Sequence changes in a nanobody designed against a Rhizobiaceae DNA polymerase

The target was a DNA-directed DNA polymerase from Rhizobiaceae, possibly a single domain of it.

Target sequence: MTDIHSFDPAWEGIRPLIEKVWGYCDANDISAKTVTLKVKYANFTQITRSKTTAMPFGSFFDLEDTVKSLLEAIFPVSRGIRLLGVTLSSLERKSAEREPPQLLLFT

Starting nanobody (the binder, numbered sequentially along the chain): QVQLVESGGALVQPGGSLRLSCAASGFTSGIITMRWYRQAPGKEREWVAGMAVYSGSTSYEDSVKGRFTISRDDARNTVYLQMNSLKPEDTAVYYCNVFSRRYYWGQGTQVTVSS

Structure prediction before any mutation:
Amino acid sequence: MTDIHSFDPAWEGIRPLIEKVWGYCDANDISAKTVTLKVKYANFTQITRSKTTAMPFGSFFDLEDTVKSLLEAIFPVSRGIRLLGVTLSSLERKSAEREPPQLLLFT
Amino acid sequence: QVQLVESGGALVQPGGSLRLSCAASGFTSGIITMRWYRQAPGKEREWVAGMAVYSGSTSYEDSVKGRFTISRDDARNTVYLQMNSLKPEDTAVYYCNVFSRRYYWGQGTQVTVSS
Repeated sequence: MTDIHSFDPAWEGIRPLIEKVWGYCDANDISAKTVTLKVKYANFTQITRSKTTAMPFGSFFDLEDTVKSLLEAIFPVSRGIRLLGVTLSSLERKSAEREPPQLLLFT
Repeated sequence: QVQLVESGGALVQPGGSLRLSCAASGFTSGIITMRWYRQAPGKEREWVAGMAVYSGSTSYEDSVKGRFTISRDDARNTVYLQMNSLKPEDTAVYYCNVFSRRYYWGQGTQVTVSS
């Protein structure tokens, strides 16, 4: 088993997970206000780091940037990373009552 | 170049059926989500159905649940919307929407349900 010791391989590993959790929200017409990064180290200790926003994440790139920042903040590590996880929470069903004007009229 | 091409919109009588197609081409990144939206005259665009491509999981807006089915042809990146028991309230332009790192929209296909 090869543990992760630096940011770049951790980021490449977590990027598909970010896409998948975003896709879940898209498929169900829901949005999220909280993202949680889970890190398990080689000695089986684990940490979580979360960010909660006042409004749901407005774009995939906002979510991606948030996770990137959470991940950057855990480096340097003294032990290798064995597992990375991403979870979205504080889920809300989207509402038509407050649509941004830019979405009104075109494809 | 990315293209989404909807087809299958038509005029049908209440209680009828239609199958809409959305052919997706030109994507260089994996397709993550495929969705259908609709927009009736004078109304805001509303979500109708969605599919998470990696799992095949589907979800529907309440007013179409049990009447509409989203499905996918795994081989050619085409998503379908089978619409049964159509009602005048289903009259709208139907749009295909795809997420692959960013969102892409089709041009729309008109569905009219009128007696």

All structures and effects on binding were computed, and none was tested experimentally.

Trial 1. Our calculations indicated that A52I/F99L strongly disfavored complex formation relative to the starting design, which was the initial reference (the best design so far). In the reference, binder Ala52 in CDR2 grazed target Gly23 and Ala27, while binder Phe99 in CDR3 lay against target Trp22 and Phe60. The variant could not be placed reliably on the target. The branched isoleucine may have crowded the target helix, or leucine may have been a poor substitute for an aromatic ring, but this trial did not separate the two effects.

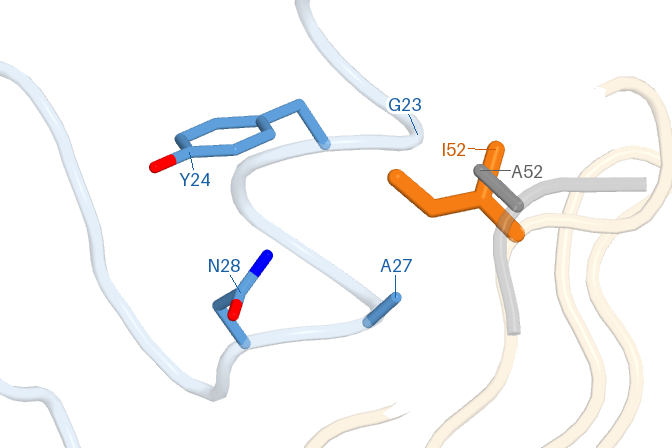
A52I is shown with target Gly23, Tyr24, Ala27 and Asn28, with the old side chain in gray, the new one in orange and target residues in blue. In every panel, a dashed line is a polar contact in that particular model; only those that persist from model to model count as bonds in the text.

Trial 2. R35H/R101K was predicted to leave binding essentially unchanged. Binder Arg35 in CDR1 had formed a salt bridge with target Asp26, and binder Arg101 in CDR3 another with target Glu64, although each also lay near a positive target residue (Lys94 and Arg15, respectively). In the variant the binder shifted, with its His35 hydrogen bonding to target Glu19 and its Lys101 only brushing target Lys20. The new bond and reduced charge repulsion may have offset the two lost salt bridges. Neither change was kept.

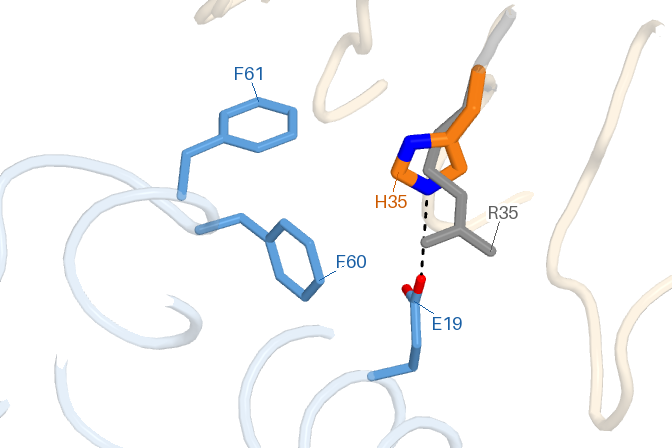
R35H is shown with target Glu19, Phe60 and Phe61, with the old binder superimposed on the new pose.

Trial 3. For Y54V, the predicted effect on binding was neutral. Binder Tyr54 in CDR2 had rested against target Lys20, whereas the valine met target Asp26 in a shifted pose, and binder Ile32 lost its contact with target Glu19. A large aromatic side chain therefore appeared dispensable here, perhaps because the binder could settle into an alternative fit. The reference was retained.

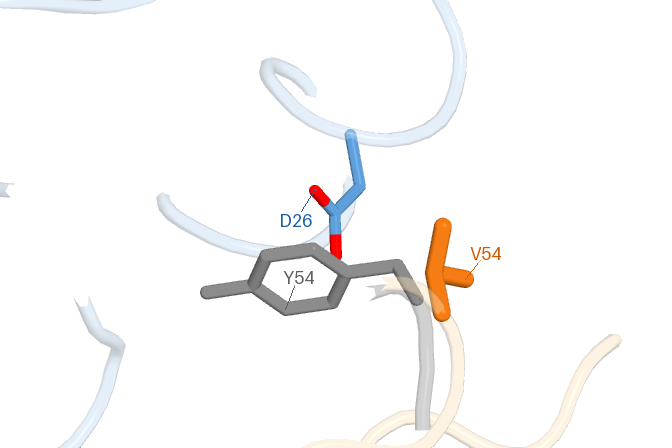
Y54V is shown with target Asp26, with the old binder superimposed on the new pose.

Trial 4. The calculations indicated that F99M strongly disfavored association with the target. With the ring of binder Phe99 no longer available to target Trp22 and Phe60, no dependable binding mode emerged. Methionine is hydrophobic but flexible and lacks a flat face, which suggested that these two target aromatics needed a partner of matching shape. The result also made the loss of Phe99 a plausible cause of the outcome in trial 1, without showing that A52I was harmless. Phe99 was retained.

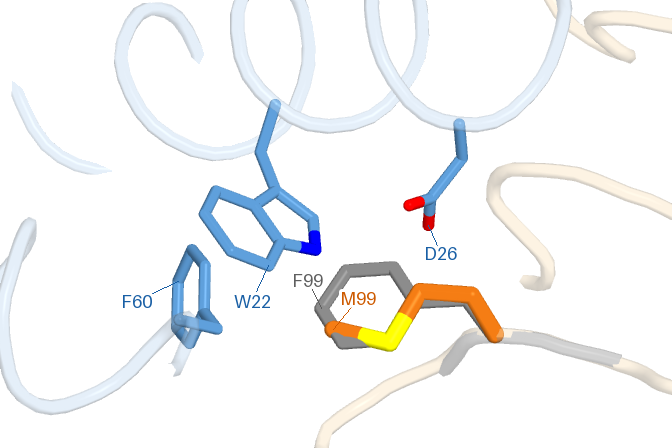
F99M is shown with target Trp22, Asp26 and Phe60, with the variant superimposed on the earlier pose.

Trial 5. Y103E was predicted to weaken binding greatly. Binder Tyr103 in CDR3 had packed against target Trp22 and Asp26 and hydrogen bonded to both, whereas the variant had no well-defined position on the target. Glutamate removed the ring and would have brought a negative charge close to target Asp26, so electrostatic repulsion was a likely contributor. The change was discarded.

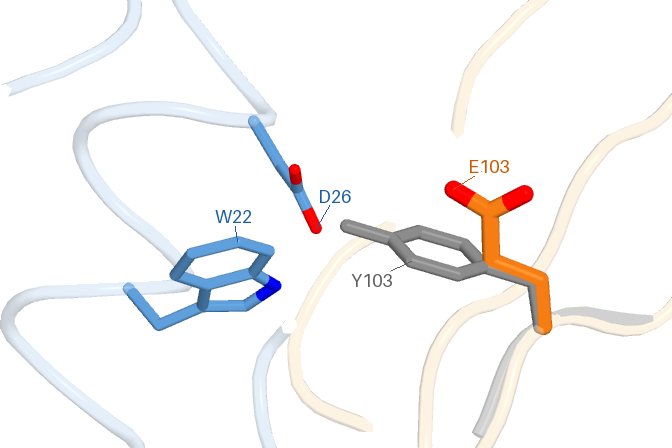
Y103E is shown with target Trp22 and Asp26, with the variant superimposed on the earlier pose.

Trial 6. The computed effect of A52S was neutral for binding. Binder Ala52 had made marginal contact with target Gly23 and Ala27, and serine kept only the light touch on Ala27. The pose shifted, and binder Thr33 gained a hydrogen bond to the backbone of target Gly23. Serine was apparently small enough to be tolerated but offered no net advantage, so the starting design remained the reference.

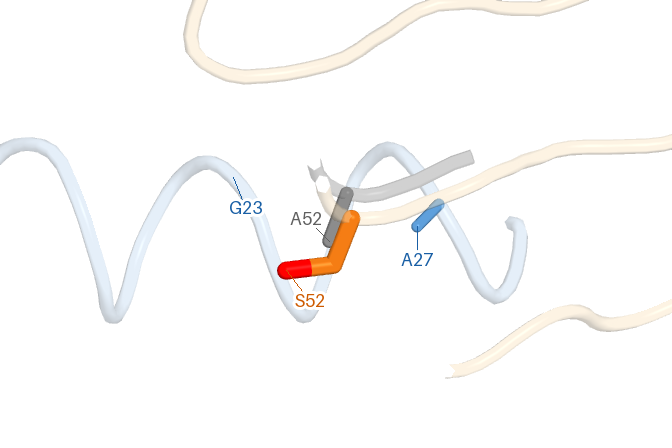
A52S is shown with target Gly23 and Ala27.

Trial 7. Our calculations indicated that S100A favored complex formation. Neither serine nor alanine at this CDR3 position made a persistent contact with the target. The binder shifted, and its Thr33 gained a hydrogen bond to the backbone of target Gly23. That bond had also appeared in trial 6 without benefit, so the contacts alone did not explain the improvement. An indirect effect on the loop carrying binder Phe99 and Arg101 was possible. S100A was carried forward in the new reference.

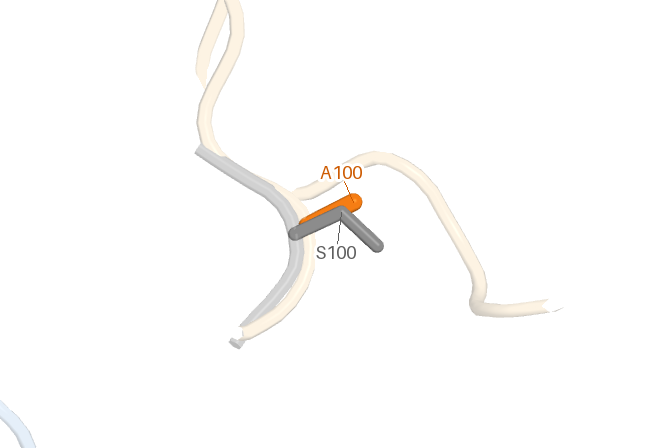
S100A is shown, with no target residue close enough to be drawn.

Trial 8. S57T was predicted to leave binding about the same as in the new reference. Binder Ser57 in CDR2 had no stable contact with the target, and threonine made none either. The added methyl group presumably found nothing to pack against or obstruct, and the change was not adopted.

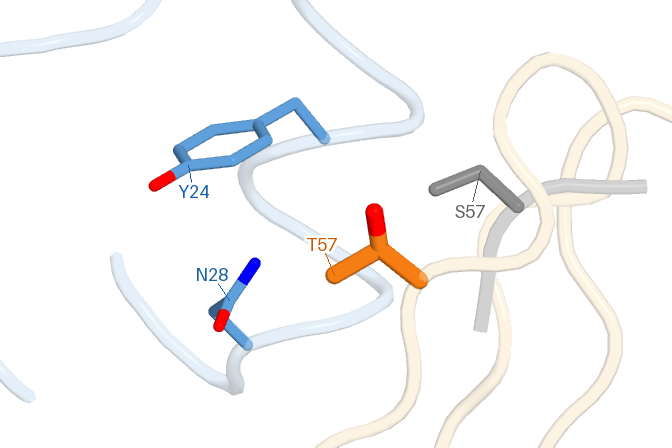
S57T is shown with target Tyr24 and Asn28.

Trial 9. For G50S, the modeled effect on binding was unfavorable. Binder Gly50 in CDR2 had been just within reach of target Ala27. The variant adopted a different pose, in which Ser50 had no lasting target contact. Because glycine has no side chain and permits unusual backbone angles, even serine might have hindered close approach or altered the local conformation. Gly50 was retained.

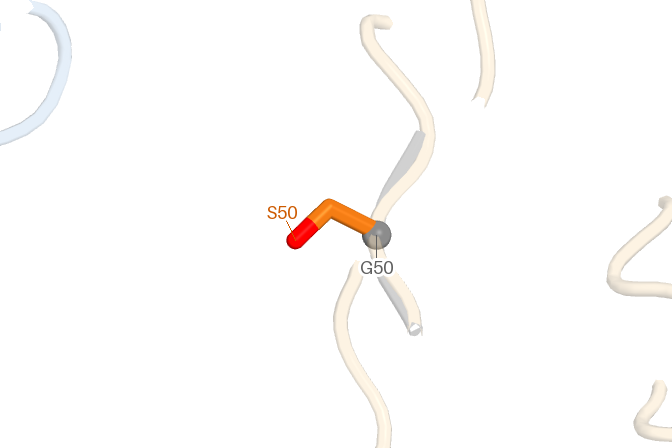
G50S is shown with the old binder superimposed on the new pose and no target residue near enough to be drawn.

Trial 10. According to the calculations, T28I/R102S favored complex formation. Neither binder position 28 in CDR1 nor position 102 in CDR3 engaged the target consistently before or after the changes, but contacts elsewhere were rearranged. Binder Thr33 exchanged its hydrogen bond to the backbone of target Gly23 for one to Asp26, and now packed against Gly23. Binder Ser59 exchanged its hydrogen bond to target Asn28 for one to the backbone of Ala27. The changes may thus have acted indirectly on how the loops met the target helix, although neither could be credited individually. Both joined S100A in the reference.

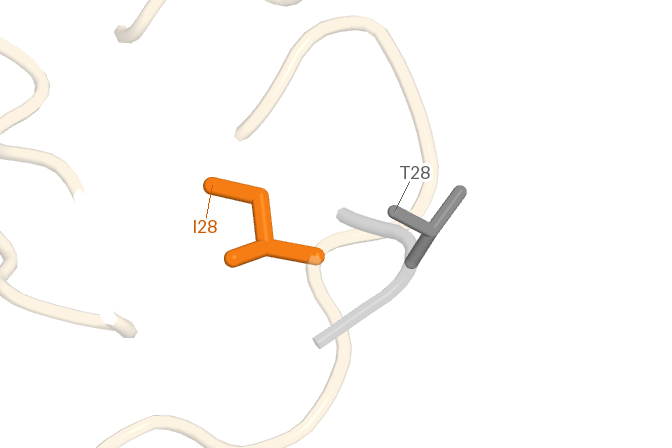
T28I is shown with the old binder superimposed on the new pose and no target residue near enough to be drawn.

Trial 11. R35K was predicted to strengthen binding. Lysine at binder position 35 preserved the packing and the salt bridge that arginine had made with target Asp26, but its charge no longer lay close to target Lys94. Binder Arg101 also gained a contact with target Phe61. The more compact lysine probably kept the attraction to the aspartate while easing repulsion from the nearby positive charge. The change was accepted, and the reference now carried T28I/R35K/S100A/R102S.

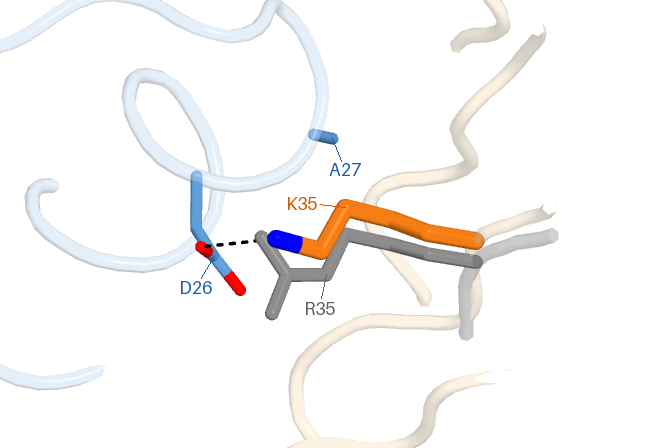
R35K is shown with target Asp26 and Ala27.

Trial 12. The predicted effect of G50F was unfavorable for binding. Whereas binder Gly50 had only skimmed target Ala27, the phenylalanine packed against target Trp22, Phe60 and Phe61 in a different binding mode. It had thus reached the aromatic patch used by CDR3 in the reference, and its new contacts probably came at the expense of the earlier arrangement. Together with trial 9, this suggested that the reference pose had little tolerance for a side chain at position 50. The change was rejected.

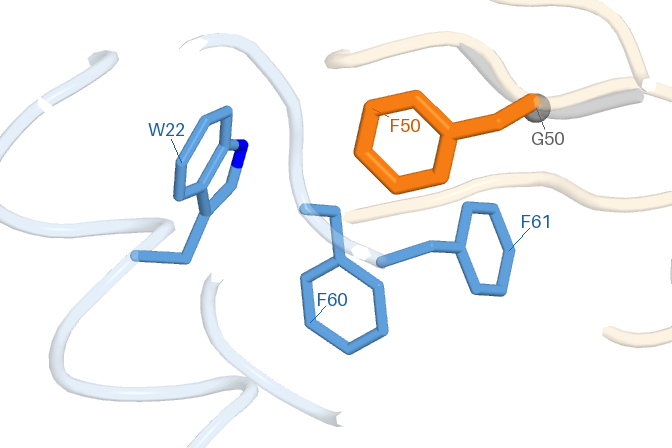
G50F is shown with target Trp22, Phe60 and Phe61, with the old binder superimposed on the new pose.

Trial 13. Our calculations indicated that T33Y/R101G strongly disfavored complex formation. In the reference, binder Thr33 in CDR1 fitted against target Gly23, Asp26 and Ala27 and hydrogen bonded to Asp26. Binder Arg101, though still near target Arg15, by now formed salt bridges with target Glu19 and Glu64 and lay against Phe60 and Phe61. No reliable complex was obtained for the variant. Tyrosine was plausibly too large for so close a fit against the helix, while glycine removed both the charge and the packing surface of the arginine. Either change could have been responsible, and neither was kept.

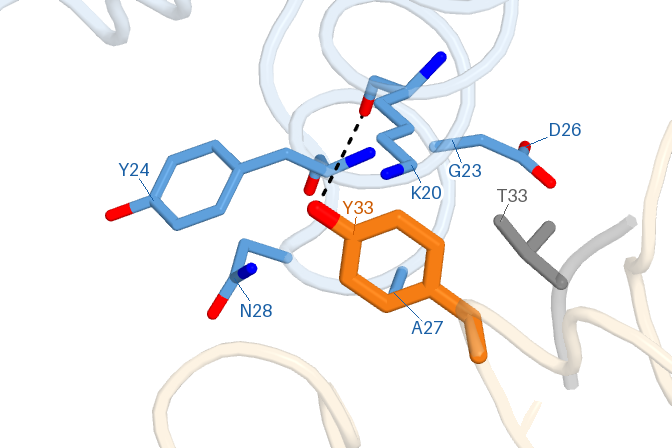
T33Y is shown with target Lys20, Gly23, Tyr24, Asp26, Ala27 and Asn28.

Trial 14. S59G/Y103F was predicted to leave binding largely unchanged. Binder Ser59 in CDR2 had hydrogen bonded to the backbone of target Ala27 and rested against Asn28, whereas glycine only grazed both. Binder Tyr103 had hydrogen bonded to target Trp22 and Asp26 and packed against the latter, whereas phenylalanine made no sustained contact in the shifted pose. The contacts did not explain why these losses cost so little. The result did suggest that the penalty for Y103E arose more from the added charge or the missing ring than from lost hydrogen bonds. The reference was retained.

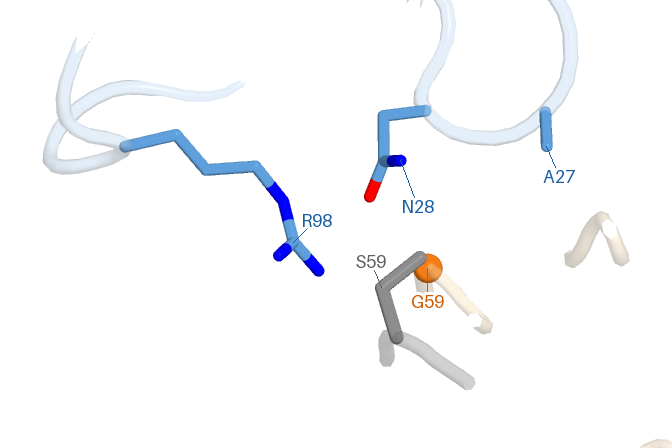
S59G is shown with target Ala27, Asn28 and Arg98.

Trial 15. For T33H/R101L, the computed effect on binding was highly unfavorable. The variant could not be positioned with confidence, so its contacts were unknown. Histidine, like tyrosine, put a ring where binder Thr33 had fitted closely against target Gly23, Asp26 and Ala27. Leucine could in principle have packed against target Phe60 and Phe61, but could not replace the salt bridges from binder Arg101 to target Glu19 and Glu64. The two positions had again changed together, leaving their separate contributions unresolved, and both changes were discarded.

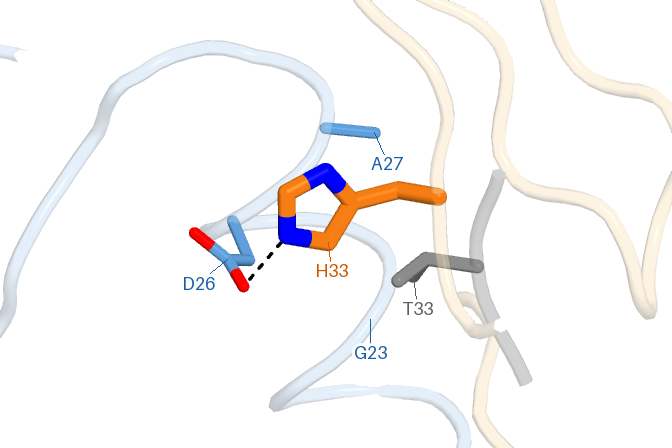
T33H is shown with target Gly23, Asp26 and Ala27.

Trial 16. The calculations indicated that K35Y/F99M strongly disfavored association, and no trustworthy pose was found. Tyrosine removed the charge that had paired binder Lys35 with target Asp26, and methionine again removed the ring that had met target Trp22 and Phe60. Since F99M alone had been severely detrimental in trial 4, it could have accounted for this outcome, and the effect of K35Y remained uncertain. The reference was retained.

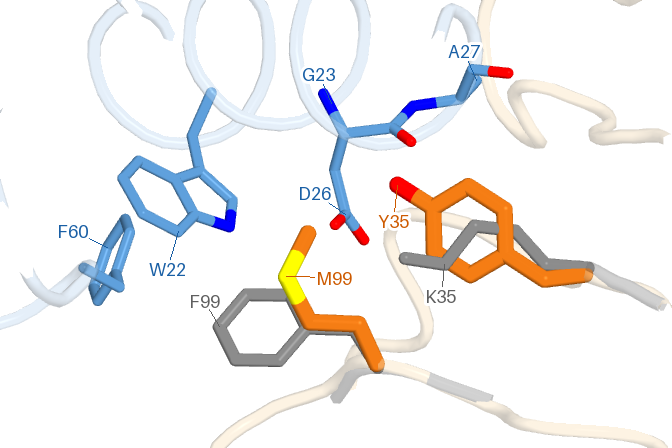
K35Y/F99M is shown with target Trp22, Gly23, Asp26, Ala27 and Phe60, with the variant superimposed on the earlier pose.

The best design overall was that of trial 11, carrying T28I/R35K/S100A/R102S. Its interface was modeled with confidence, and it was predicted to bind far better than the starting design.

Final sequence: QVQLVESGGALVQPGGSLRLSCAASGFISGIITMKWYRQAPGKEREWVAGMAVYSGSTSYEDSVKGRFTISRDDARNTVYLQMNSLKPEDTAVYYCNVFARSYYWGQGTQVTVSS

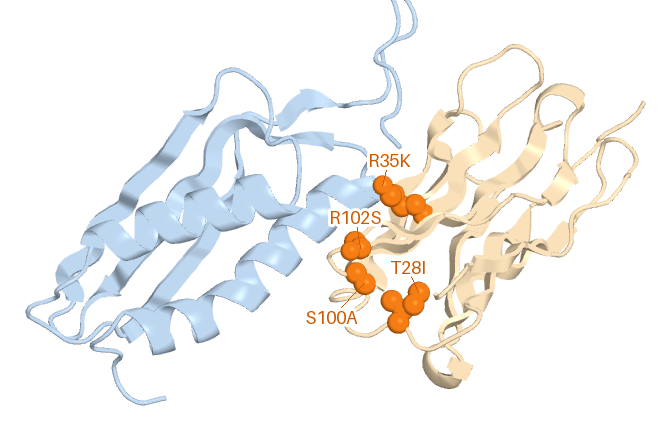
The whole final complex is shown with the target in pale blue, the binder in pale orange and the side chains that differ from the start as orange spheres.

Overall, the predictions favored a binder that covered the target helix from Glu19 to Asn28, together with the neighboring Phe60, Phe61 and Glu64. The clearest preferences on the binder were for an aromatic ring at position 99, against target Trp22 and Phe60, for lysine over arginine at position 35, opposite target Asp26, and for glycine at position 50. The favored design also had a small hydrogen-bonding residue at position 33 and a long, positively charged one at position 101, although neither was varied alone and Lys101 was tolerated alongside His35. Binder Ile32 and framework Trp47 added packing against target Glu19 and against Asn28 and Asp29, respectively, but were never changed.

Binder positions 54, 57 and 59 appeared more permissive, position 52 accepted serine, and position 103 accepted phenylalanine in combination with S59G. Changes at loop positions outside the direct contacts (S100A and the T28I/R102S pair) also improved predicted binding. The predictions argued against a nonaromatic residue at position 99, an acidic one at position 103, a side chain at position 50, and a bulky residue at position 33 combined with loss of the positive charge at position 101.